# Changes to an antibody Fv against a lipoyl-binding domain

Target, a lipoyl-binding domain-containing protein from Bilateria (possibly a single domain of it): MHFHPKALKDVKGQIGAPMPGKVVDIKVKEGSRIEKGKQLCVLSAMKMETVVNSPMSGTIKKIYITRDMHLEGDDLILEIE

Starting Fv: VH: EVQLLESGGGLVQPGGSLRLSCAASGFIFDDAIMMWVRQAPGKGLEWVSGINFELGDTVYADSVKGRFTISRDNSKNTLYLQMNSLRAEDTAVYYCAYYYIDIIIYTLENIWGQGTMVTVSS VL: DIQMTQSPSTLSASVGDRVTITCRASQSIRTSLAWYQQKPGKAPKLLIYKASTLQSGVPSRFSGSGSGTEFTLTISSLQPDDFATYYCQQIYDDVTFGQGTKVEIK

Predicted starting complex, target first:
Amino acid sequence: MHFHPKALKDVKGQIGAPMPGKVVDIKVKEGSRIEKGKQLCVLSAMKMETVVNSPMSGTIKKIYITRDMHLEGDDLILEIE
Amino acid sequence: EVQLLESGGGLVQPGGSLRLSCAASGFIFDDAIMMWVRQAPGKGLEWVSGINFELGDTVYADSVKGRFTISRDNSKNTLYLQMNSLRAEDTAVYYCAYYYIDIIIYTLENIWGQGTMVTVSS
Amino acid sequence: DIQMTQSPSTLSASVGDRVTITCRASQSIRTSLAWYQQKPGKAPKLLIYKASTLQSGVPSRFSGSGSGTEFTLTISSLQPDDFATYYCQQIYDDVTFGQGTKVEIK
């Protein structure tokens, strides 16, 4: 059984996976300043590469994923502050 | 709201070709995944092909690889399935489907067209 | 390919019955499973995704459970509108559907 924290709906800045997929690439680092629309990571979902874009501007507080990790929908990717 | 309308089905001989269209109305094409799913008469659902419009990445079921091509025309807001070297076992209703999760409001949009019938028969 | 096997293939039931449909995956798909309802001549309609999340507009008599390899769709009190064929679908790695379960009037 795999345990990974879920993004909480009512905690702003918690970004969850939109769908199940494997982490192919991580486009940001902790401490990075990012703007709305910045590519955060690439997932392989349904055998296709899918980009997760930031819905907000801010600074990357913490990253919870690593390359090749398999995520479910809503699994926490990172926090933006 | 997104609506999907398939067209281009019909009767074709084995070895022939058809191009299916899926016309979308409303806004759909940025980050969405679209796919083709078919259903042979009296049978279950079979996924055929998918496309991610942001990156243009495509994927095919093994049963159709090398024969079918999924594509899009940006100017017409339309998804296509080019079907070549058709076989009797390709006989099915073909649905296009739209899959999108908004990560701000965490809602899933899952929209299907009405389907278009393809019959491959001598 | 991850194979999805549904049971039963056909189920006869009366209005008011509790109906349970099972879906088994050939390997763990964690919670990456959806349930669809399909009526003759119509496109499939999404009922449940992420194994247990009810899609907006779907009646609360529908529920889903399970993780890993074993999943269940339950209709707590069958209604006339619920006679249909039900499909599970996984999207863990590739996309595959179960073969379907037809729910018929007894």

The site centers on the target's Pro18, Met19 and Pro20 and the neighboring loop and strand that carry Met46, Lys47 and Met48. In the starting design, CDR-H2 follows that strand toward target Asn53, CDR-H3 reaches across target Pro18 to Pro55, and the light chain meets a more polar patch around target His70, Glu72 and Asp74.

Binder residues are marked heavy or light, and unmarked residues belong to the target. Numbering is sequential along each chain and follows no antibody scheme. All structures and binding outcomes here are computed predictions, with no experiment behind them.

## Light Tyr92Trp

Light Tyr92Trp appears beneficial to predicted binding. The tyrosine in CDR-L3 rests against His70 alone and hydrogen bonds to it through the backbone. Tryptophan keeps both interactions and also covers Pro20, Leu71 and Glu72. Its broader ring probably outweighs the contacts lost nearby, including light Arg30's salt bridge with Glu72. This candidate becomes the best design so far.

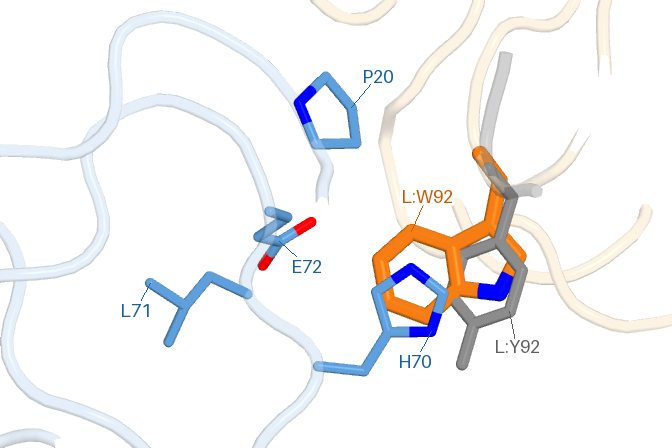
Light Tyr92Trp, with the old side chain in gray, the new one in orange and target Pro20, His70, Leu71 and Glu72 in blue. Here and below, any dashes link polar atoms that lie close in one sampled model; the text counts only contacts that most of the models share.

## Light Arg30Tyr

Introducing light Arg30Tyr sharply decreases predicted affinity. The arginine in CDR-L1 hydrogen bonds to His2 and lies against both His2 and Glu72. Tyrosine keeps only the Glu72 contact, and light Trp92 loses its bond to His70. A long, positive side chain likely suits this acidic patch better than a neutral ring, and arginine stays.

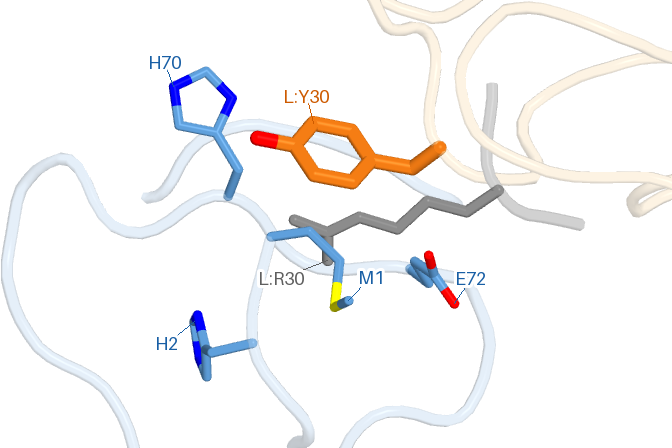
Light Arg30Tyr beside target His2, His70 and Glu72.

## Heavy Gly50Asp

With heavy Gly50Asp, modelled affinity falls steeply. The glycine in CDR-H2 only grazes Met48, whereas aspartate presses against it. The added contact puts a charge beside a nonpolar side chain, where shedding water is probably costly. The change is dropped.

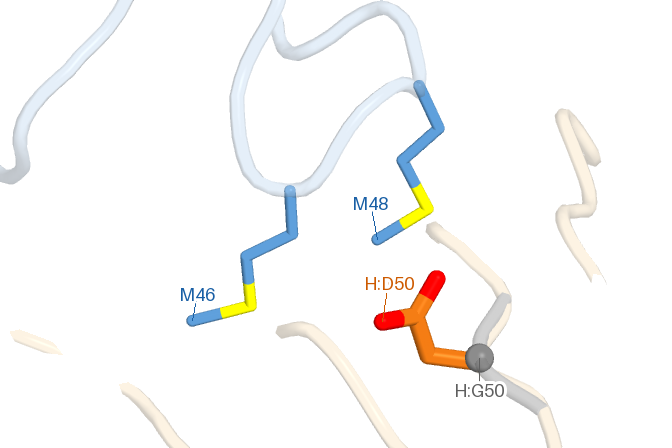
Heavy Gly50Asp with target Met46 and Met48.

## Light Ser32Tyr and light Trp92Tyr

Together, light Ser32Tyr and light Trp92Tyr appear highly detrimental to predicted binding. The serine and tryptophan both touch Pro20 in the best design so far. This candidate cannot be placed reliably on the target, so there are no new contacts to explain the result. It undoes the earlier gain at light 92, but the share due to light 32 is unknown. Neither change is kept.

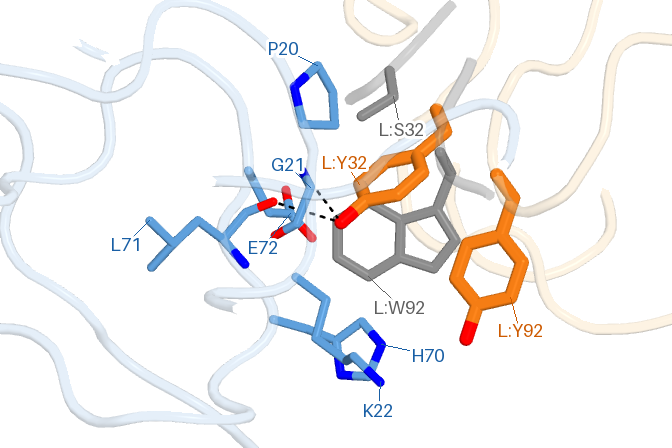
Light Ser32Tyr and light Trp92Tyr near target Pro20, His70, Leu71 and Glu72.

## Heavy Ile33Glu

Introducing heavy Ile33Glu decreases computed affinity. The isoleucine in CDR-H1 nestles among Met19, Met46 and Met48. Glutamate gains a hydrogen bond to Thr50 but gives up Met48, and heavy Tyr99 loses Met46. The new bond seems too little to pay for a charge among three methionines, so isoleucine remains.

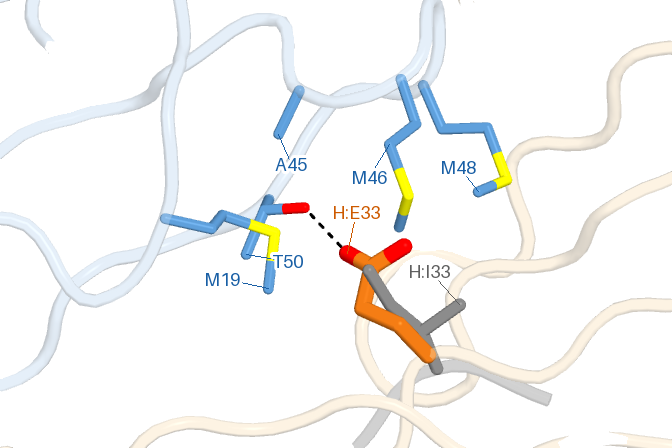
Heavy Ile33Glu among target Met19, Met46, Met48 and Thr50.

## Heavy Gly50Lys

When the binder takes heavy Gly50Lys, its predicted affinity falls a long way. Lysine reaches Met46 and Met48, where glycine hardly meets the target. Meanwhile heavy Tyr99 loses Met19 and heavy Glu54 loses its bond to Asn53. Bulk or charge may disturb the fit, despite new salt bridges from light Arg30. Glycine stays.

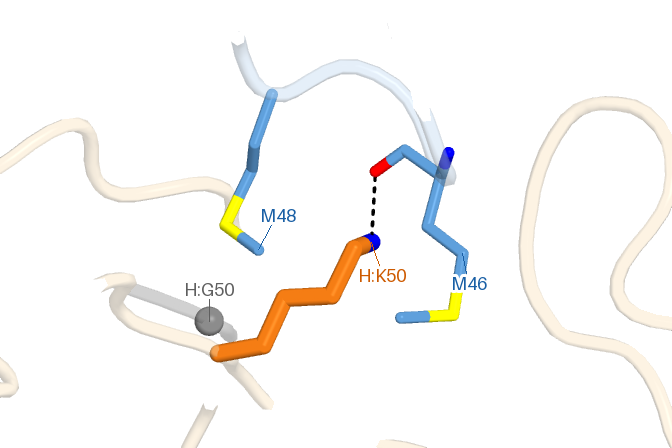
Heavy Gly50Lys with target Met46 and Met48.

## Heavy Ile103Ser

Heavy Ile103Ser appears inconsequential for predicted binding. The isoleucine in CDR-H3 lies on Pro18 and Pro55, while serine merely brushes Pro55. Losing that packing makes little difference, which suggests that it contributes little overall. With no clear gain, the best design so far keeps isoleucine.

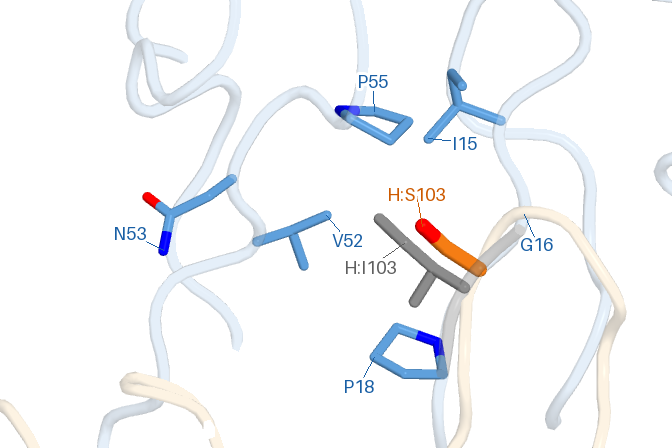
Heavy Ile103Ser near target Pro18 and Pro55.

## Light Asp93Tyr

Introducing light Asp93Tyr lowers expected affinity. The aspartate in CDR-L3 forms a salt bridge with Lys47. Tyrosine instead leans on His70, and its backbone hydrogen bonds to the backbone of Lys47. The charge pair is apparently worth more than these replacements, and the candidate is set aside.

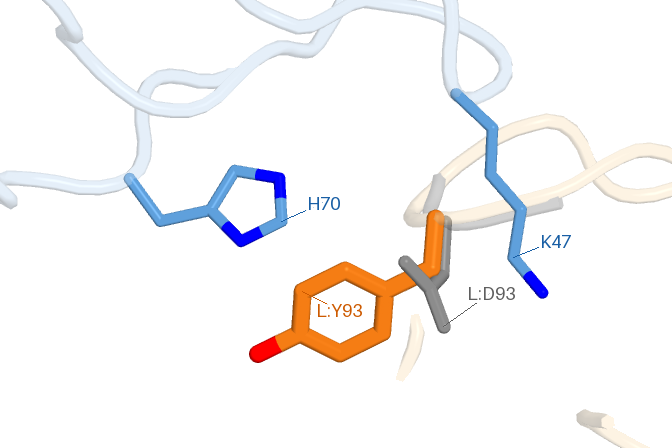
Light Asp93Tyr with target Lys47 and His70.

## Heavy Tyr99Phe and light Asp94Arg

Modified through heavy Tyr99Phe and light Asp94Arg, the binder falls sharply in predicted affinity. The tyrosine in CDR-H3 touches Met19 and Met46, but phenylalanine retains only Met19. Arginine contacts Lys47 as the aspartate does, now bringing like charges together. Heavy Tyr106 also loses its hold on Gly16. Either change could be responsible, and both are dropped.

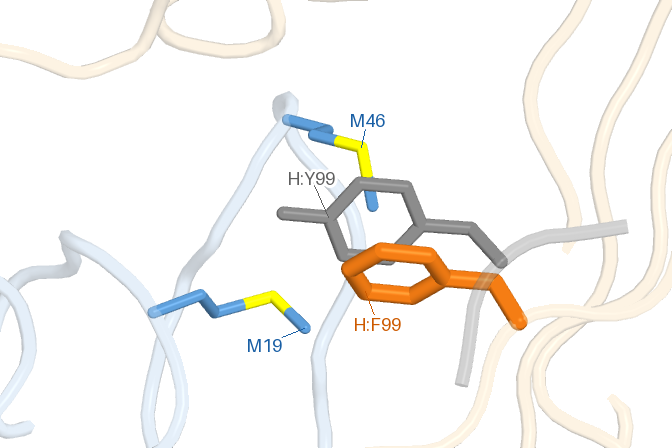
Heavy Tyr99Phe beside target Met19 and Met46.

## Heavy Asn52Pro

Heavy Asn52Pro appears detrimental to modelled binding. The asparagine in CDR-H2 skims Met48, Glu49 and Thr50. Proline sits more firmly on Met48, but heavy Leu55 loses contact with Glu49 and heavy Asp57 loses its bond to that residue's backbone. Proline's rigid ring may bend the loop away from its fit along the strand. Asparagine is retained.

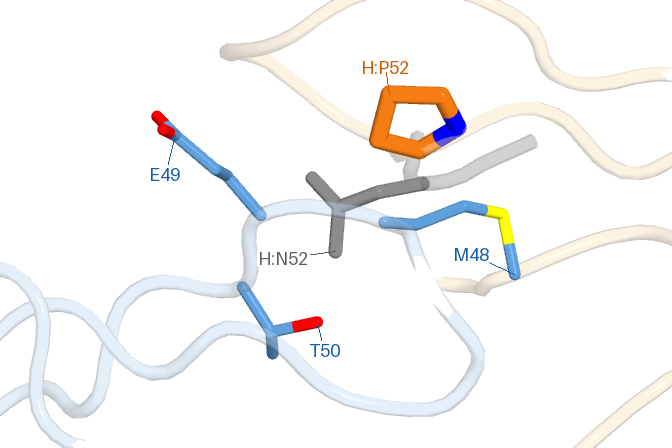
Heavy Asn52Pro alongside target Met48, Glu49 and Thr50.

## Heavy Ile33Val and heavy Glu54Phe

Introducing heavy Ile33Val with heavy Glu54Phe decreases predicted affinity. Valine, one carbon smaller than isoleucine, reaches only Met48 of the three methionines. Phenylalanine preserves glutamate's contact with Val51 but cannot make its hydrogen bond to Asn53. Both losses are plausible causes, and neither change goes forward.

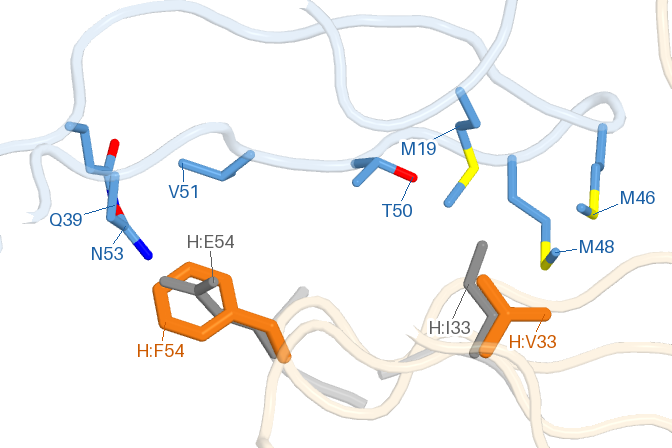
Heavy Ile33Val and heavy Glu54Phe with target Met19, Met46, Met48, Val51 and Asn53.

## Heavy Tyr99Ser

With heavy Tyr99Ser, computed affinity drops far. Tyrosine spans Met19 and Met46, whereas serine makes no lasting contact with the target, and heavy Tyr106 again lets go of Gly16. The small side chain probably leaves a gap against the methionines. Tyrosine stays.

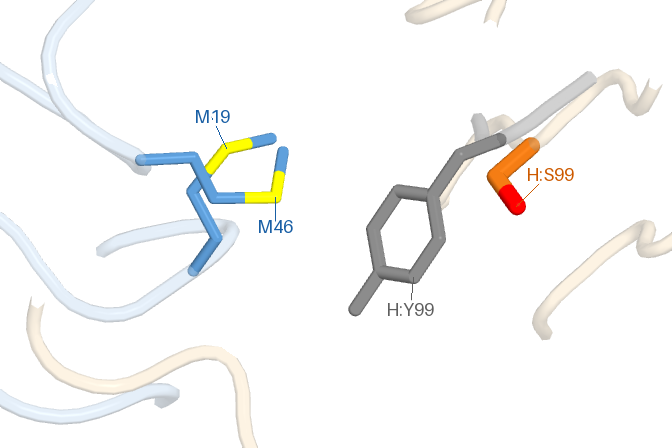
Heavy Tyr99Ser with target Met19 and Met46.

## Heavy Ile105Tyr

Heavy Ile105Tyr appears beneficial to predicted binding. At this CDR-H3 position, both residues only graze Lys9. Light Asp93 gains a backbone hydrogen bond with Lys47, but that bond also turns up in candidates that fare poorly, so the contacts do not explain the gain. The change joins light Trp92 in the best design so far.

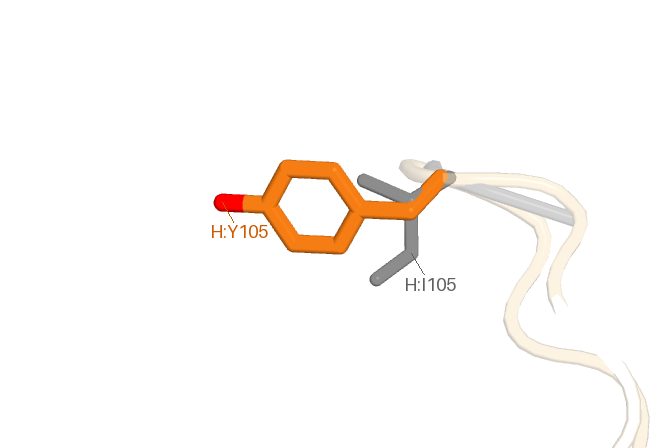
Heavy Ile105Tyr, with no target residue near enough to be drawn.

## Heavy Ile104Tyr and light Trp92Ser

Introducing heavy Ile104Tyr and light Trp92Ser greatly decreases expected affinity. In CDR-H3, tyrosine keeps isoleucine's contact with Pro55, adds Lys12 and Met56, and bonds to Lys12 through its backbone. Serine gives up tryptophan's contacts with His70, Leu71 and Glu72 and scarcely reaches Pro20. The missing tryptophan is the likelier cause, although neither change is tested alone. Both are discarded.

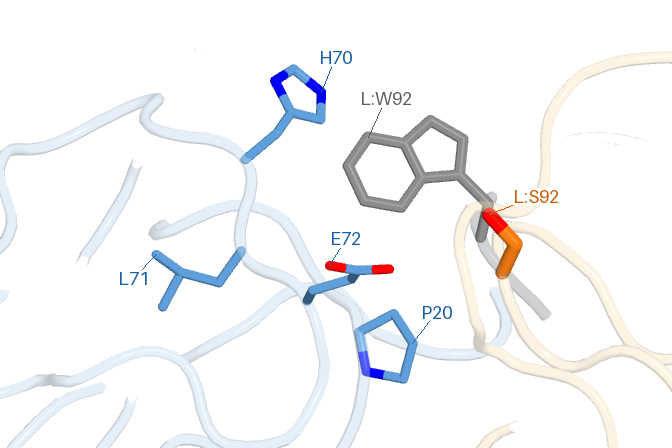
Light Trp92Ser with target Pro20, His70, Leu71 and Glu72.

## Heavy Leu55Asp and light Asp94Glu

When heavy Leu55Asp and light Asp94Glu are combined, predicted affinity falls steeply. The leucine in CDR-H2 rests on Glu49 and Val51, while aspartate hardly meets Glu49 and may be repelled by it. At light 94, glutamate keeps aspartate's charge but loses its contact with Lys47. Heavy Glu54 also loses its bond to Asn53. The two effects cannot be separated, and the pair is dropped.

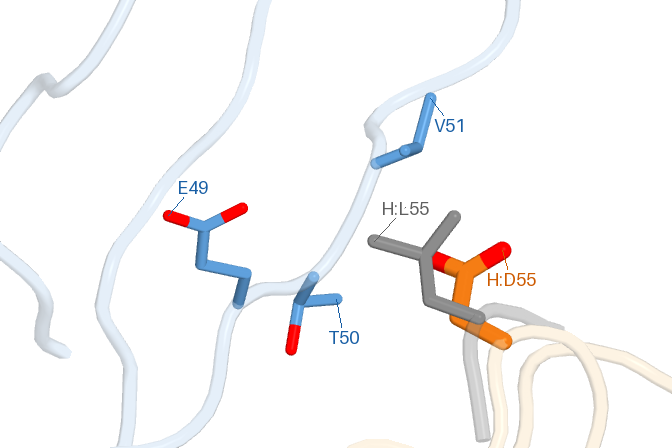
Heavy Leu55Asp beside target Glu49, Thr50 and Val51.

## Heavy Asp57Ser and heavy Ile101Thr

The pairing of heavy Asp57Ser and heavy Ile101Thr appears beneficial to modelled binding. In CDR-H2, serine preserves aspartate's contact with Met48 and its bond to the Glu49 backbone. It also settles against Glu49, perhaps because there is no longer a charge to repel. In CDR-H3, threonine stays on Pro18 as isoleucine does and adds a hydrogen bond to its backbone. Either or both may help, and both enter the best design so far.

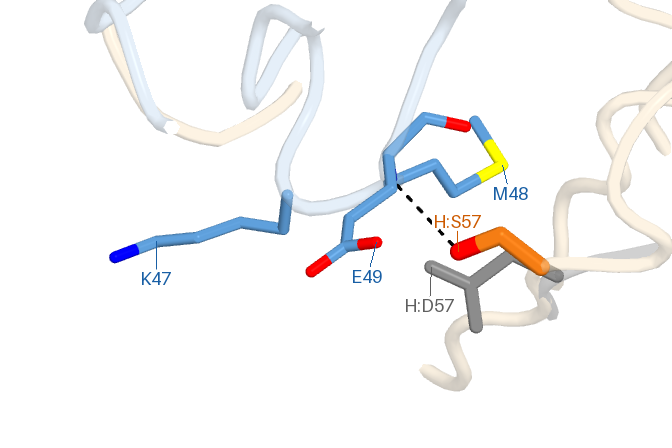
Heavy Asp57Ser with target Lys47, Met48 and Glu49.

## Heavy Leu55Ile and light Trp92Tyr

Introducing heavy Leu55Ile with light Trp92Tyr reduces predicted affinity. Isoleucine adds Thr50 to leucine's contacts with Glu49 and Val51. Tyrosine holds on to His70 but gives up Pro20, Leu71 and Glu72. The first candidate suggests that this reversal could account for the decline, leaving the isoleucine's effect uncertain. Neither is kept.

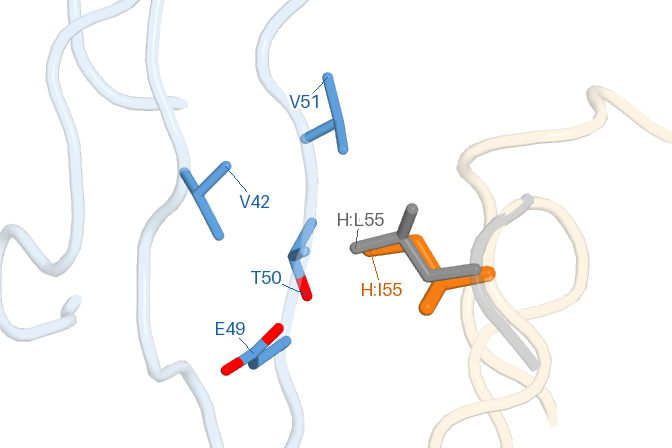
Heavy Leu55Ile near target Val42, Glu49, Thr50 and Val51.

## Heavy Gly50Ser

With heavy Gly50Ser, computed affinity falls sharply. Serine makes firmer contact with Met48 than glycine does, yet heavy Glu54 comes off Val51 and heavy Val59 comes off Lys47. Since a small, neutral residue fares badly along with aspartate and lysine, limited room or a backbone preference for glycine is a likelier explanation than charge alone. Glycine stays.

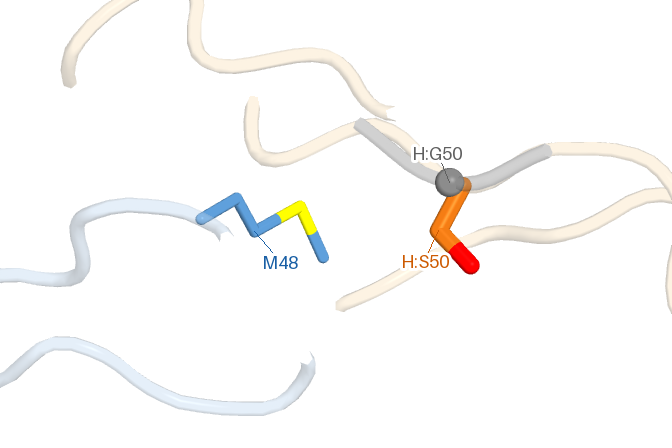
Heavy Gly50Ser next to target Met48.

## The resulting design

The best design overall carries light Tyr92Trp, heavy Ile105Tyr, heavy Asp57Ser and heavy Ile101Thr. It is predicted to bind far better than the starting Fv, and its interface is modelled with confidence.

Final Fv: VH: EVQLLESGGGLVQPGGSLRLSCAASGFIFDDAIMMWVRQAPGKGLEWVSGINFELGSTVYADSVKGRFTISRDNSKNTLYLQMNSLRAEDTAVYYCAYYYTDIIYYTLENIWGQGTMVTVSS VL: DIQMTQSPSTLSASVGDRVTITCRASQSIRTSLAWYQQKPGKAPKLLIYKASTLQSGVPSRFSGSGSGTEFTLTISSLQPDDFATYYCQQIWDDVTFGQGTKVEIK

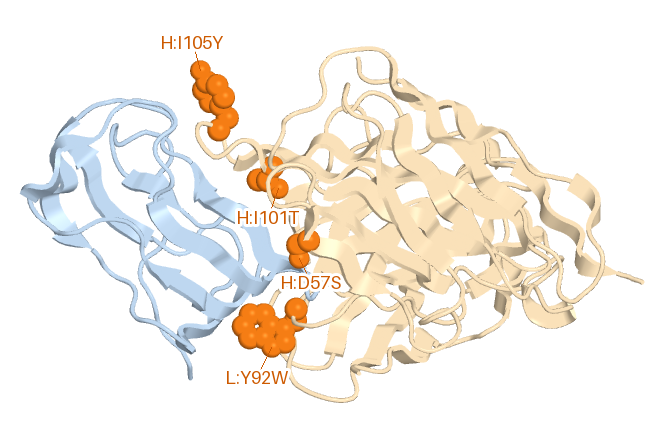
The whole final complex, with the target in pale blue, the binder in pale orange and the side chains that differ from the start as orange spheres.

## What this target wants from a binder

The predictions favor a close, largely nonpolar fit around Met19, Met46 and Met48, provided by heavy Ile33 and heavy Tyr99, with glycine at heavy 50. On the light chain, they favor the broad ring of light Trp92 across Pro20 and His70 to Glu72, the positive light Arg30 near His2 and Glu72, and the negative light Asp93 opposite Lys47.

Evidence from paired changes is less direct. It favors a hydrophobic residue at heavy 55, a hydrogen bond partner for Asn53 at heavy 54, aspartate at light 94, and small hydroxyl side chains at heavy 57 and heavy 101, next to the target's backbone. Elsewhere in CDR-H3, heavy 103 tolerates serine, and heavy 105 does better with tyrosine for reasons the contacts leave open.

The predictions disfavor charge among the methionines, a small residue at heavy 99, a smaller side chain at light 92, proline at heavy 52 and every replacement tried for heavy Gly50. Like charges facing Lys47 or Glu49 are probably best avoided too. An added contact is not enough in itself, since several candidates gain one while losing established packing or polar interactions, and their predicted binding suffers.